The target was 4a-hydroxytetrahydrobiopterin dehydratase from Alphaproteobacteria: MNEKLLSYFLENNWEVRSDNKTALKVFKFKDFKCAFSWMILLAFVSENQNHHPEWKNVYNKIEVTLTTHDLGMLSERDVNLAKEMDKEFEKYIQKV

The starting nanobody, numbered sequentially along its chain, was: QVQLQESGGGLVQPGGSLRLSCAASGFTLSNLALRWYRQAPGEEREFVAFISRKGGYANYADSVKGRFTISRDNGKNTLYLQMNSLKPEDTAVYFCVATDKDNEFSWGQGTQVTVSS

Predicted starting complex, target first:
């Protein structure tokens, strides 16, 4: 249905669940401080977009699940938030 | 014997242009997200540009938007960075970075770009 939406997720390392209702990605950071600071930044982004993720943090990993509840499927709102998550993540990639 | 090899760095005057290339040996860049990072002396490494697996999406640091263009040629197994309108503050070592399907990062050795009169 929304091939443009799916293209973003698939090209950018998001897993689309078979029902096309959700997109999932795990972000891995150097340590907890980095993971939590990214999460704080994206919490503000989410509030500004009026669109919020389901997510969990375990130490240096954050698992994010995106969906648009009102539609029962993925939408442009999910893509817009995913783009900001991916963009801000670039600041945290470091050579180990 | 997997490695990333940058090339195309050098000395250029302000306002000039350079094109960086990154080639892989021992593996294929297709289906990997690719990035350029840079590091100036005494500074932390900073993001420059990103290109998605198929090349449909690209992002840039604010400091280079409109001047730099990231591109890829999967047929030639090569990543590029076209740098135009170069400024002294663009002086840095530039690194090619590949991201595999397990979200592990492979870094090149770097190529020096110097923008100076």
């Amino acid at each position: 249905m929304n091939e443009k939406l799916l293209s973003y997720f698939l090209e950018n390392n998001w897993e689309v669940r078979s029902d096309n209702k959700t997109a999932l990605k795990v972000f891995k950071f150097k340590d907890f401080k980095c993971a939590f600071s990214w999460m704080i930044l994206l919490a503000f982004v989410s509030e500004n977009q009026n669109h919020h993720p389901e997510w969990k943090n375990v130490y240096n990993k954050i698992e994010v699940t995106l969906t648009t509840h009102d539609l029962g499927m993925l939408s442009e709102r999910d893509v817009n938030l995913a783009k900001e998550m991916d963009k801000e993540f670039e600041k945290y990639i470091q050579k180990v | 014997q997997v490695q990333l090899q940058e090339s195309g760095g050098g000395l250029v005057q302000p306002g000039g242009s350079l094109r960086l290339s990154c080639a892989a040996s021992g593996f294929t860049l297709s289906n990997l997200a690719l990035r350029w990072y840079r590091q100036a002396p005494g500074e932390e490494r900073e993001f420059v540009a990103f290109i998605s697996r198929k090349g449909g999406y690209a992002n840039y640091a604010d400091s280079v938007k409109g001047r730099f263009t990231i591109s890829r040629d999967n047929g030639k197994n090569t990543l590029y960075l076209q740098m135009n309108s170069l400024k002294p503050e663009d002086t840095a070592v530039y690194f090619c970075v590949a991201t595999d399907k397990d979200n592990e990062f492979s870094w090149g050795q770097g190529t020096q770009v110097t923008v100076s009169s």

Every structure and binding outcome here was computed rather than measured.

## Round 1: R35I+G56F

We began with R35I+G56F. In the binder's CDR1, R35 formed a salt bridge with target E90 and rested against I93, while in CDR2 the G56 backbone hydrogen-bonded to target E11. Predicted binding was greatly reduced, and the variant could not be placed reliably. Losing the charge pair or crowding the loop could each have been responsible.

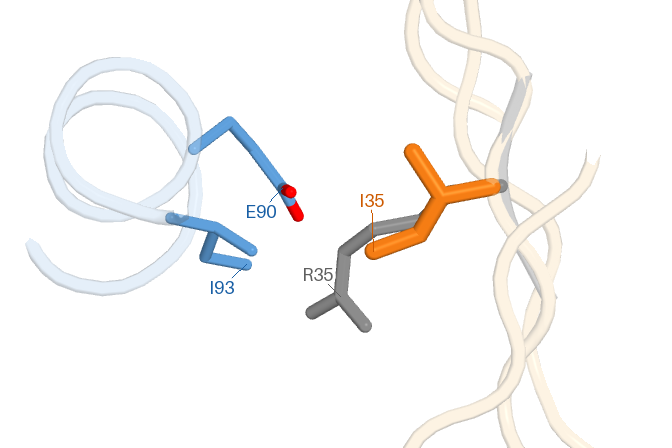
R35I near target E90 and I93, overlaid on the parent pose, with the old side chain gray, the new one orange and target residues blue. Throughout, dashed lines are the polar contacts of just the one model drawn; the discussion ignores those that don't recur across predictions.

## Round 2: S52M+Y57F+F105L

Next came S52M+Y57F+F105L. In CDR2, S52 hydrogen-bonded to target E11 and Y57 to the backbone of target Y8, while CDR3's F105 lay against target F89 and I93. This was a far poorer predicted binder, with no dependable pose. Removing both hydroxyls may have loosened CDR2's hold.

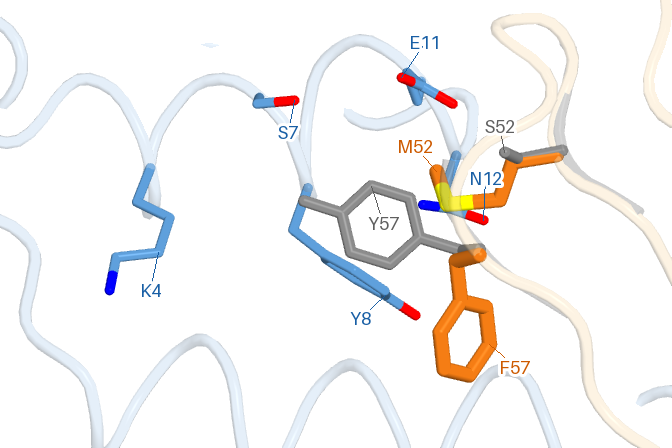
Y57F+S52M overlaid on the parent pose, beside target S7, Y8 and E11.

## Round 3: R35E+F50A+N103L

R35E+F50A+N103L changed two neighbors of target E90, R35 and CDR2's F50, along with CDR3's N103, which hydrogen-bonded to target N13. Predicted binding fell sharply, leaving no trustworthy contacts. A glutamate at 35 would probably repel the carboxylate that arginine had attracted.

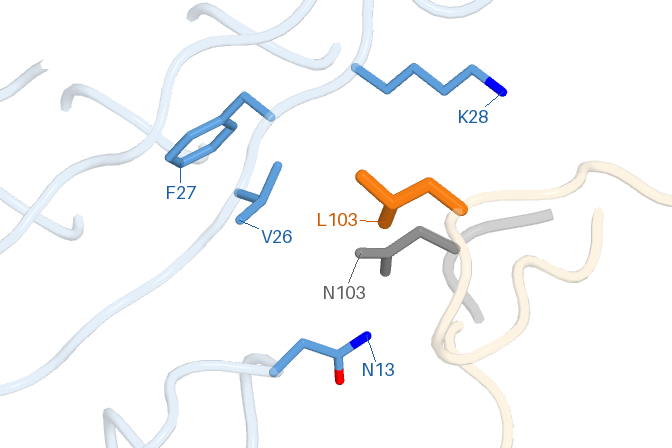
N103L overlaid on the parent pose, near target N13, V26, F27 and K28.

## Round 4: G55V+F105L

G55V+F105L replaced a CDR2 glycine that grazed target E11 and the ring covering target F89 and I93. The result was a much poorer predicted binder of uncertain placement. Leucine, though hydrophobic, may have covered that patch less well, or valine may have strained the loop.

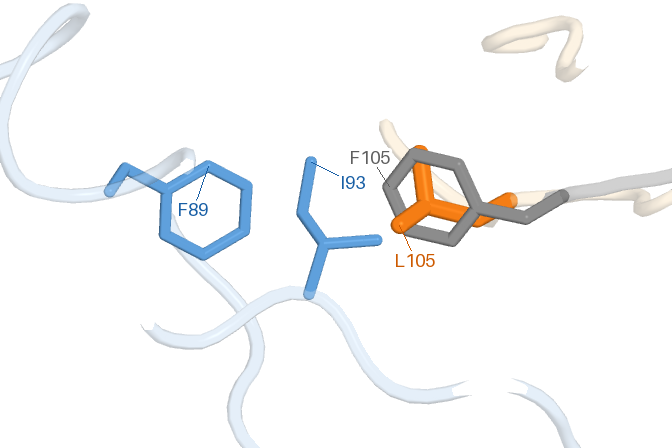
F105L with target F89 and I93.

## Round 5: A33T+R53T

Before A33T+R53T, CDR1's A33 had no consistent target contact, and CDR2's R53 leaned on target E11 and hydrogen-bonded to N13. Predicted binding improved, and this became the parent sequence.

T33 brushed target E11, N12 and N13, and T53 made a backbone-to-backbone hydrogen bond with E11, although binder N103 lost its bond to target N13. A compact residue at 53 perhaps let the loop settle closer, but neither substitution was tested alone.

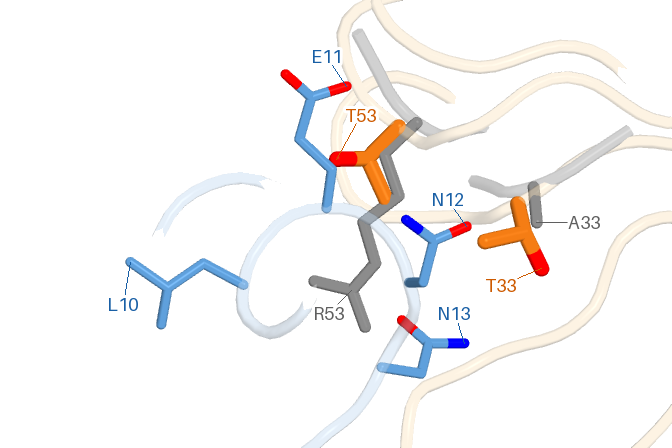
R53T+A33T with target L10, E11, N12 and N13.

## Round 6: S52R+Y57N

S52R+Y57N altered the serine bonded to target E11 and the tyrosine lying across target S7, Y8 and E11. Predicted binding dropped far below that of the new parent sequence, and no clear pose emerged. Despite its favorable charge, arginine may have been too long, and asparagine offered less surface to the helix.

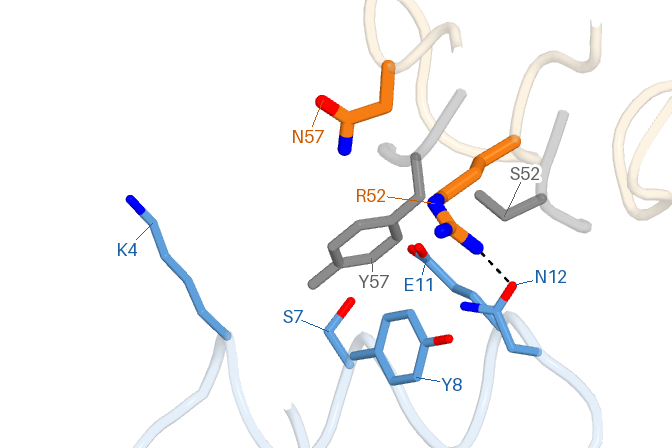
Y57N+S52R with target S7, Y8 and E11.

## Round 7: G55Y+D100E

G55Y+D100E involved only glancing contacts, G55 with target E11 and CDR3's D100 with target N13. The variant was a far poorer predicted binder and could not be positioned with confidence. Those faint contacts did not explain the loss, though the loop may have needed glycine's flexibility.

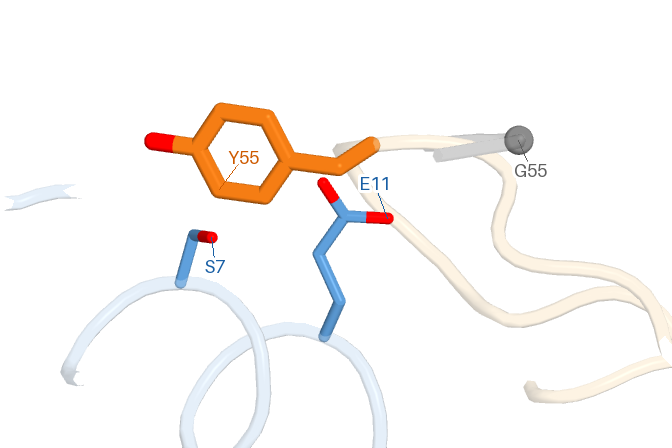
G55Y overlaid on the parent pose, near target S7 and E11.

## Round 8: S52L+Y57N

S52L+Y57N again replaced the serine at target E11 and the tyrosine hydrogen-bonded to target S7 and Y8. Predicted binding was strongly reduced, with the pose unresolved. Leucine's side chain could not supply serine's hydrogen bond, but the missing ring at 57 might have mattered as much.

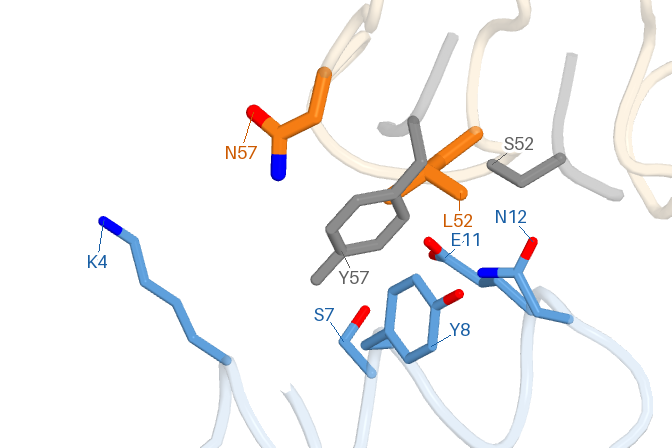
Y57N+S52L with target S7, Y8 and E11.

## Round 9: Y57W+A58T

Y57W+A58T changed that same tyrosine on the target helix and its CDR2 neighbor A58, which had no lasting contact. This gave a better predicted binder, and both substitutions were carried forward.

W57 still covered target S7, Y8 and E11, without tyrosine's hydrogen bonds, and T58 gained no regular partner. Broad aromatic packing plausibly outweighed those bonds, although T58 could have helped indirectly.

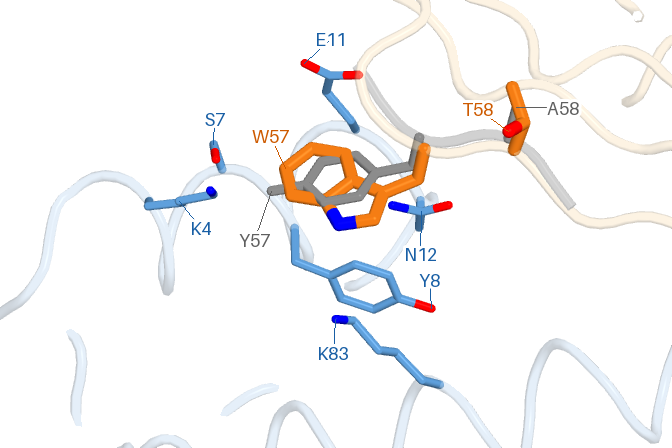
Y57W+A58T with target S7, Y8, E11 and K83.

## Round 10: F50A+G55R

In F50A+G55R, the outgoing phenylalanine pressed against target N12 and E90, and the glycine skimmed target E11. A large reduction in predicted binding followed, without a credible pose. Alanine may have left a cavity, and arginine may have distorted the loop.

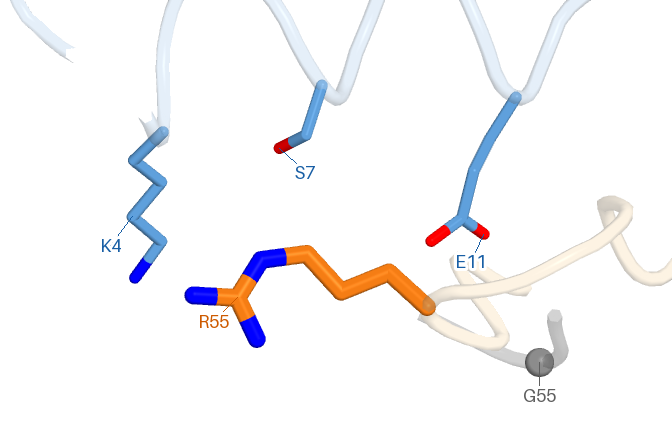
G55R overlaid on the parent pose, near target K4, S7 and E11.

## Round 11: G56D+N59S+E104P

Before G56D+N59S+E104P, the G56 backbone bonded to target E11, CDR2's N59 grazed target K87, and CDR3's E104 formed a salt bridge with target K28. Predicted binding was much reduced, and the placement was uncertain. Aspartate probably brought like charges together, while proline removed a charge pair and could have bent CDR3.

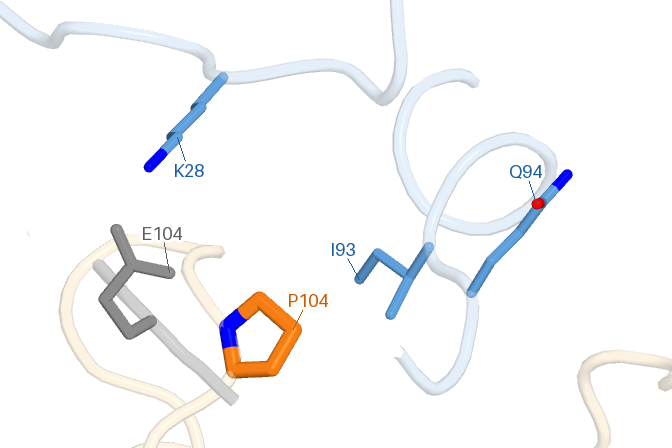
E104P overlaid on the parent pose, near target K28, I93 and Q94.

## Round 12: F50L+T53L+T99V

F50L+T53L+T99V replaced the ring against target N12 and E90, the threonine backbone-bonded to target E11, and a CDR3 threonine that brushed target N13. It proved a far poorer predicted binder.

L50 kept its contact with target E90 but lost N12, L53 kept the backbone bond and leaned on target E11, and V99 remained peripheral. The salt bridge from binder E104 to target K28 disappeared. These modest shifts did not clearly account for so large a loss.

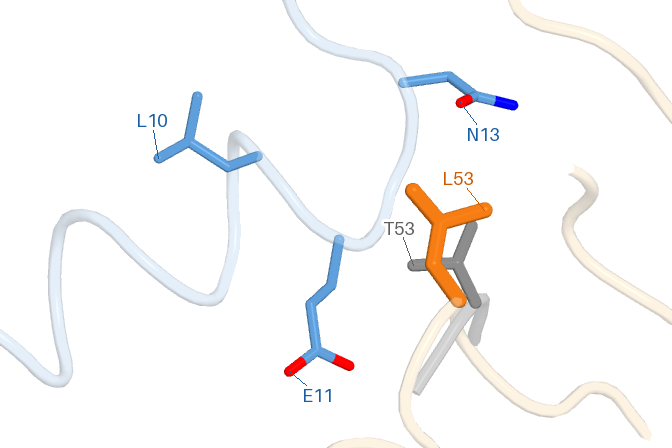
T53L with target L10, E11 and N13.

## Round 13: L29F+N31S+N103W

L29F+N31S+N103W changed two CDR1 residues without stable target contacts, plus N103, by then hydrogen-bonded to the backbone of target V26. Predicted binding was improved, and all three entered the parent sequence.

W103 spread over target strand residues L24, K25 and V26 and hydrogen-bonded to the N13 backbone. Binder T33 now rested against target N13, S31 grazed it, and F29 found no steady partner. Tryptophan's broad ring and hydrogen-bond donor offered the likeliest explanation, though its effect was not isolated.

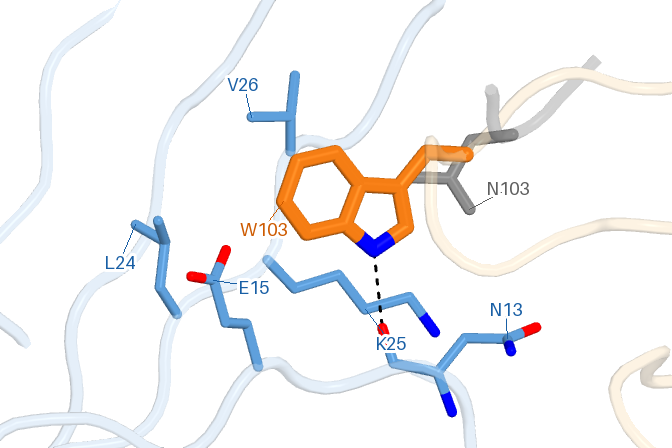
N103W with target N13, E15, L24, K25 and V26.

## Round 14: F50Y+S52N+F105L

F50Y+S52N+F105L affected the binder's contacts with target E90, E11 and the F89 and I93 patch, respectively. Predicted binding declined steeply, and no reliable complex was obtained. Each substitution was chemically conservative, which suggested that at least one of these sites demanded a close fit.

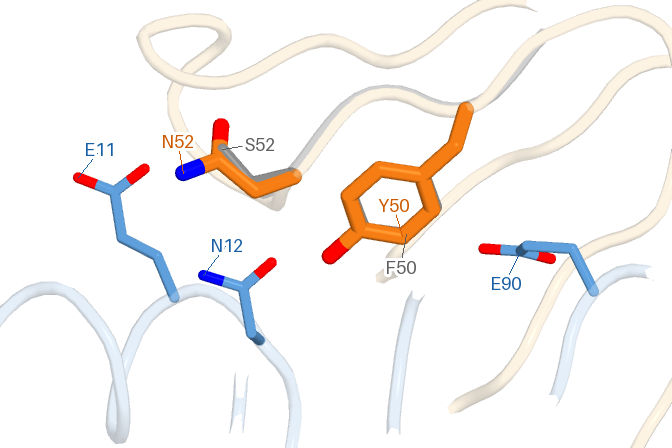
F50Y+S52N overlaid on the parent pose, near target E11, N12 and E90.

## Round 15: R35F+F105M

R35F+F105M exchanged the arginine paired with target E90 and the ring on target F89, both of which also touched I93. A much poorer predicted binder resulted, its orientation in doubt. Hydrophobic bulk apparently could not stand in for the salt bridge, the flat ring at 105, or both.

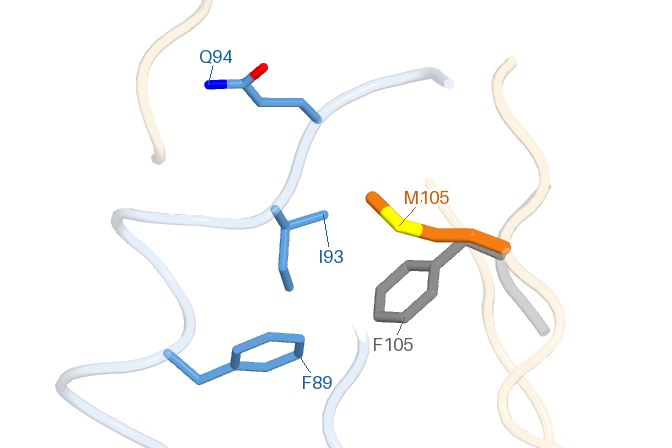
F105M overlaid on the parent pose, near target F89, I93 and Q94.

## Round 16: S52Q+G55F

S52Q+G55F enlarged the serine hydrogen-bonded to target E11 and the glycine lightly touching it. Predicted binding was heavily reduced, with no convincing pose. Glutamine could also donate a hydrogen bond, so its length, or the loss of glycine, may have been the obstacle.

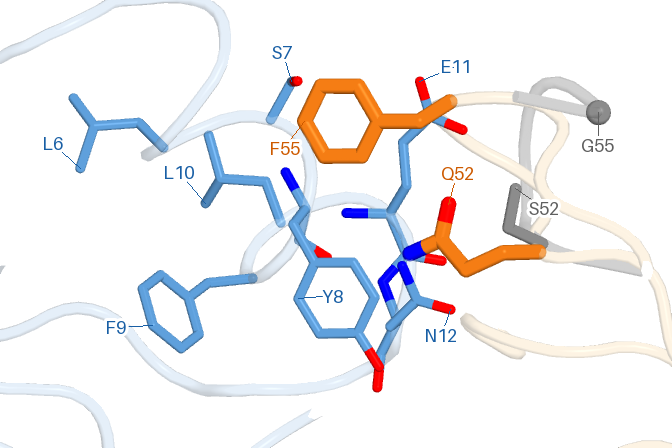
S52Q+G55F overlaid on the parent pose, beside target L6 through N12.

## What the predictions favored

The best design came from round 13 and carried L29F+N31S+A33T+R53T+Y57W+A58T+N103W. It was a far better predicted binder than the starting nanobody.

Its sequence was: QVQLQESGGGLVQPGGSLRLSCAASGFTFSSLTLRWYRQAPGEEREFVAFISTKGGWTNYADSVKGRFTISRDNGKNTLYLQMNSLKPEDTAVYFCVATDKDWEFSWGQGTQVTVSS

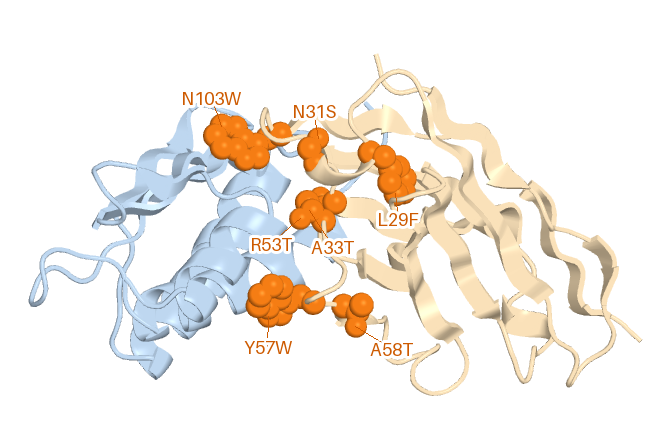
The whole final complex, with the target pale blue, the binder pale orange and side chains that differ from the start as orange spheres.

The predictions favored a binder that engaged two target glutamates. Target E11 was held by a small hydroxyl side chain at binder 52 and the backbone of 53, 54 and 56, with compact threonine at 53 and glycines at 55 and 56. Target E90 was met by the binder's positive R35 and aromatic Y37, F47 and F50.

Around these, broad rings were preferred: W57 on the target helix at S7, Y8 and E11, W103 on the target strand from L24 to V26, and F105 on target F89 and I93. Binder T33 added a hydrogen bond to target N13, and framework W107 covered target I93 through K95.

The predictions disfavored variants that removed the positive charge at binder 35, enlarged 52, replaced either glycine, changed F50 or F105, or gave up the ring at 57. Because substitutions always came in groups, each of these preferences remained an inference.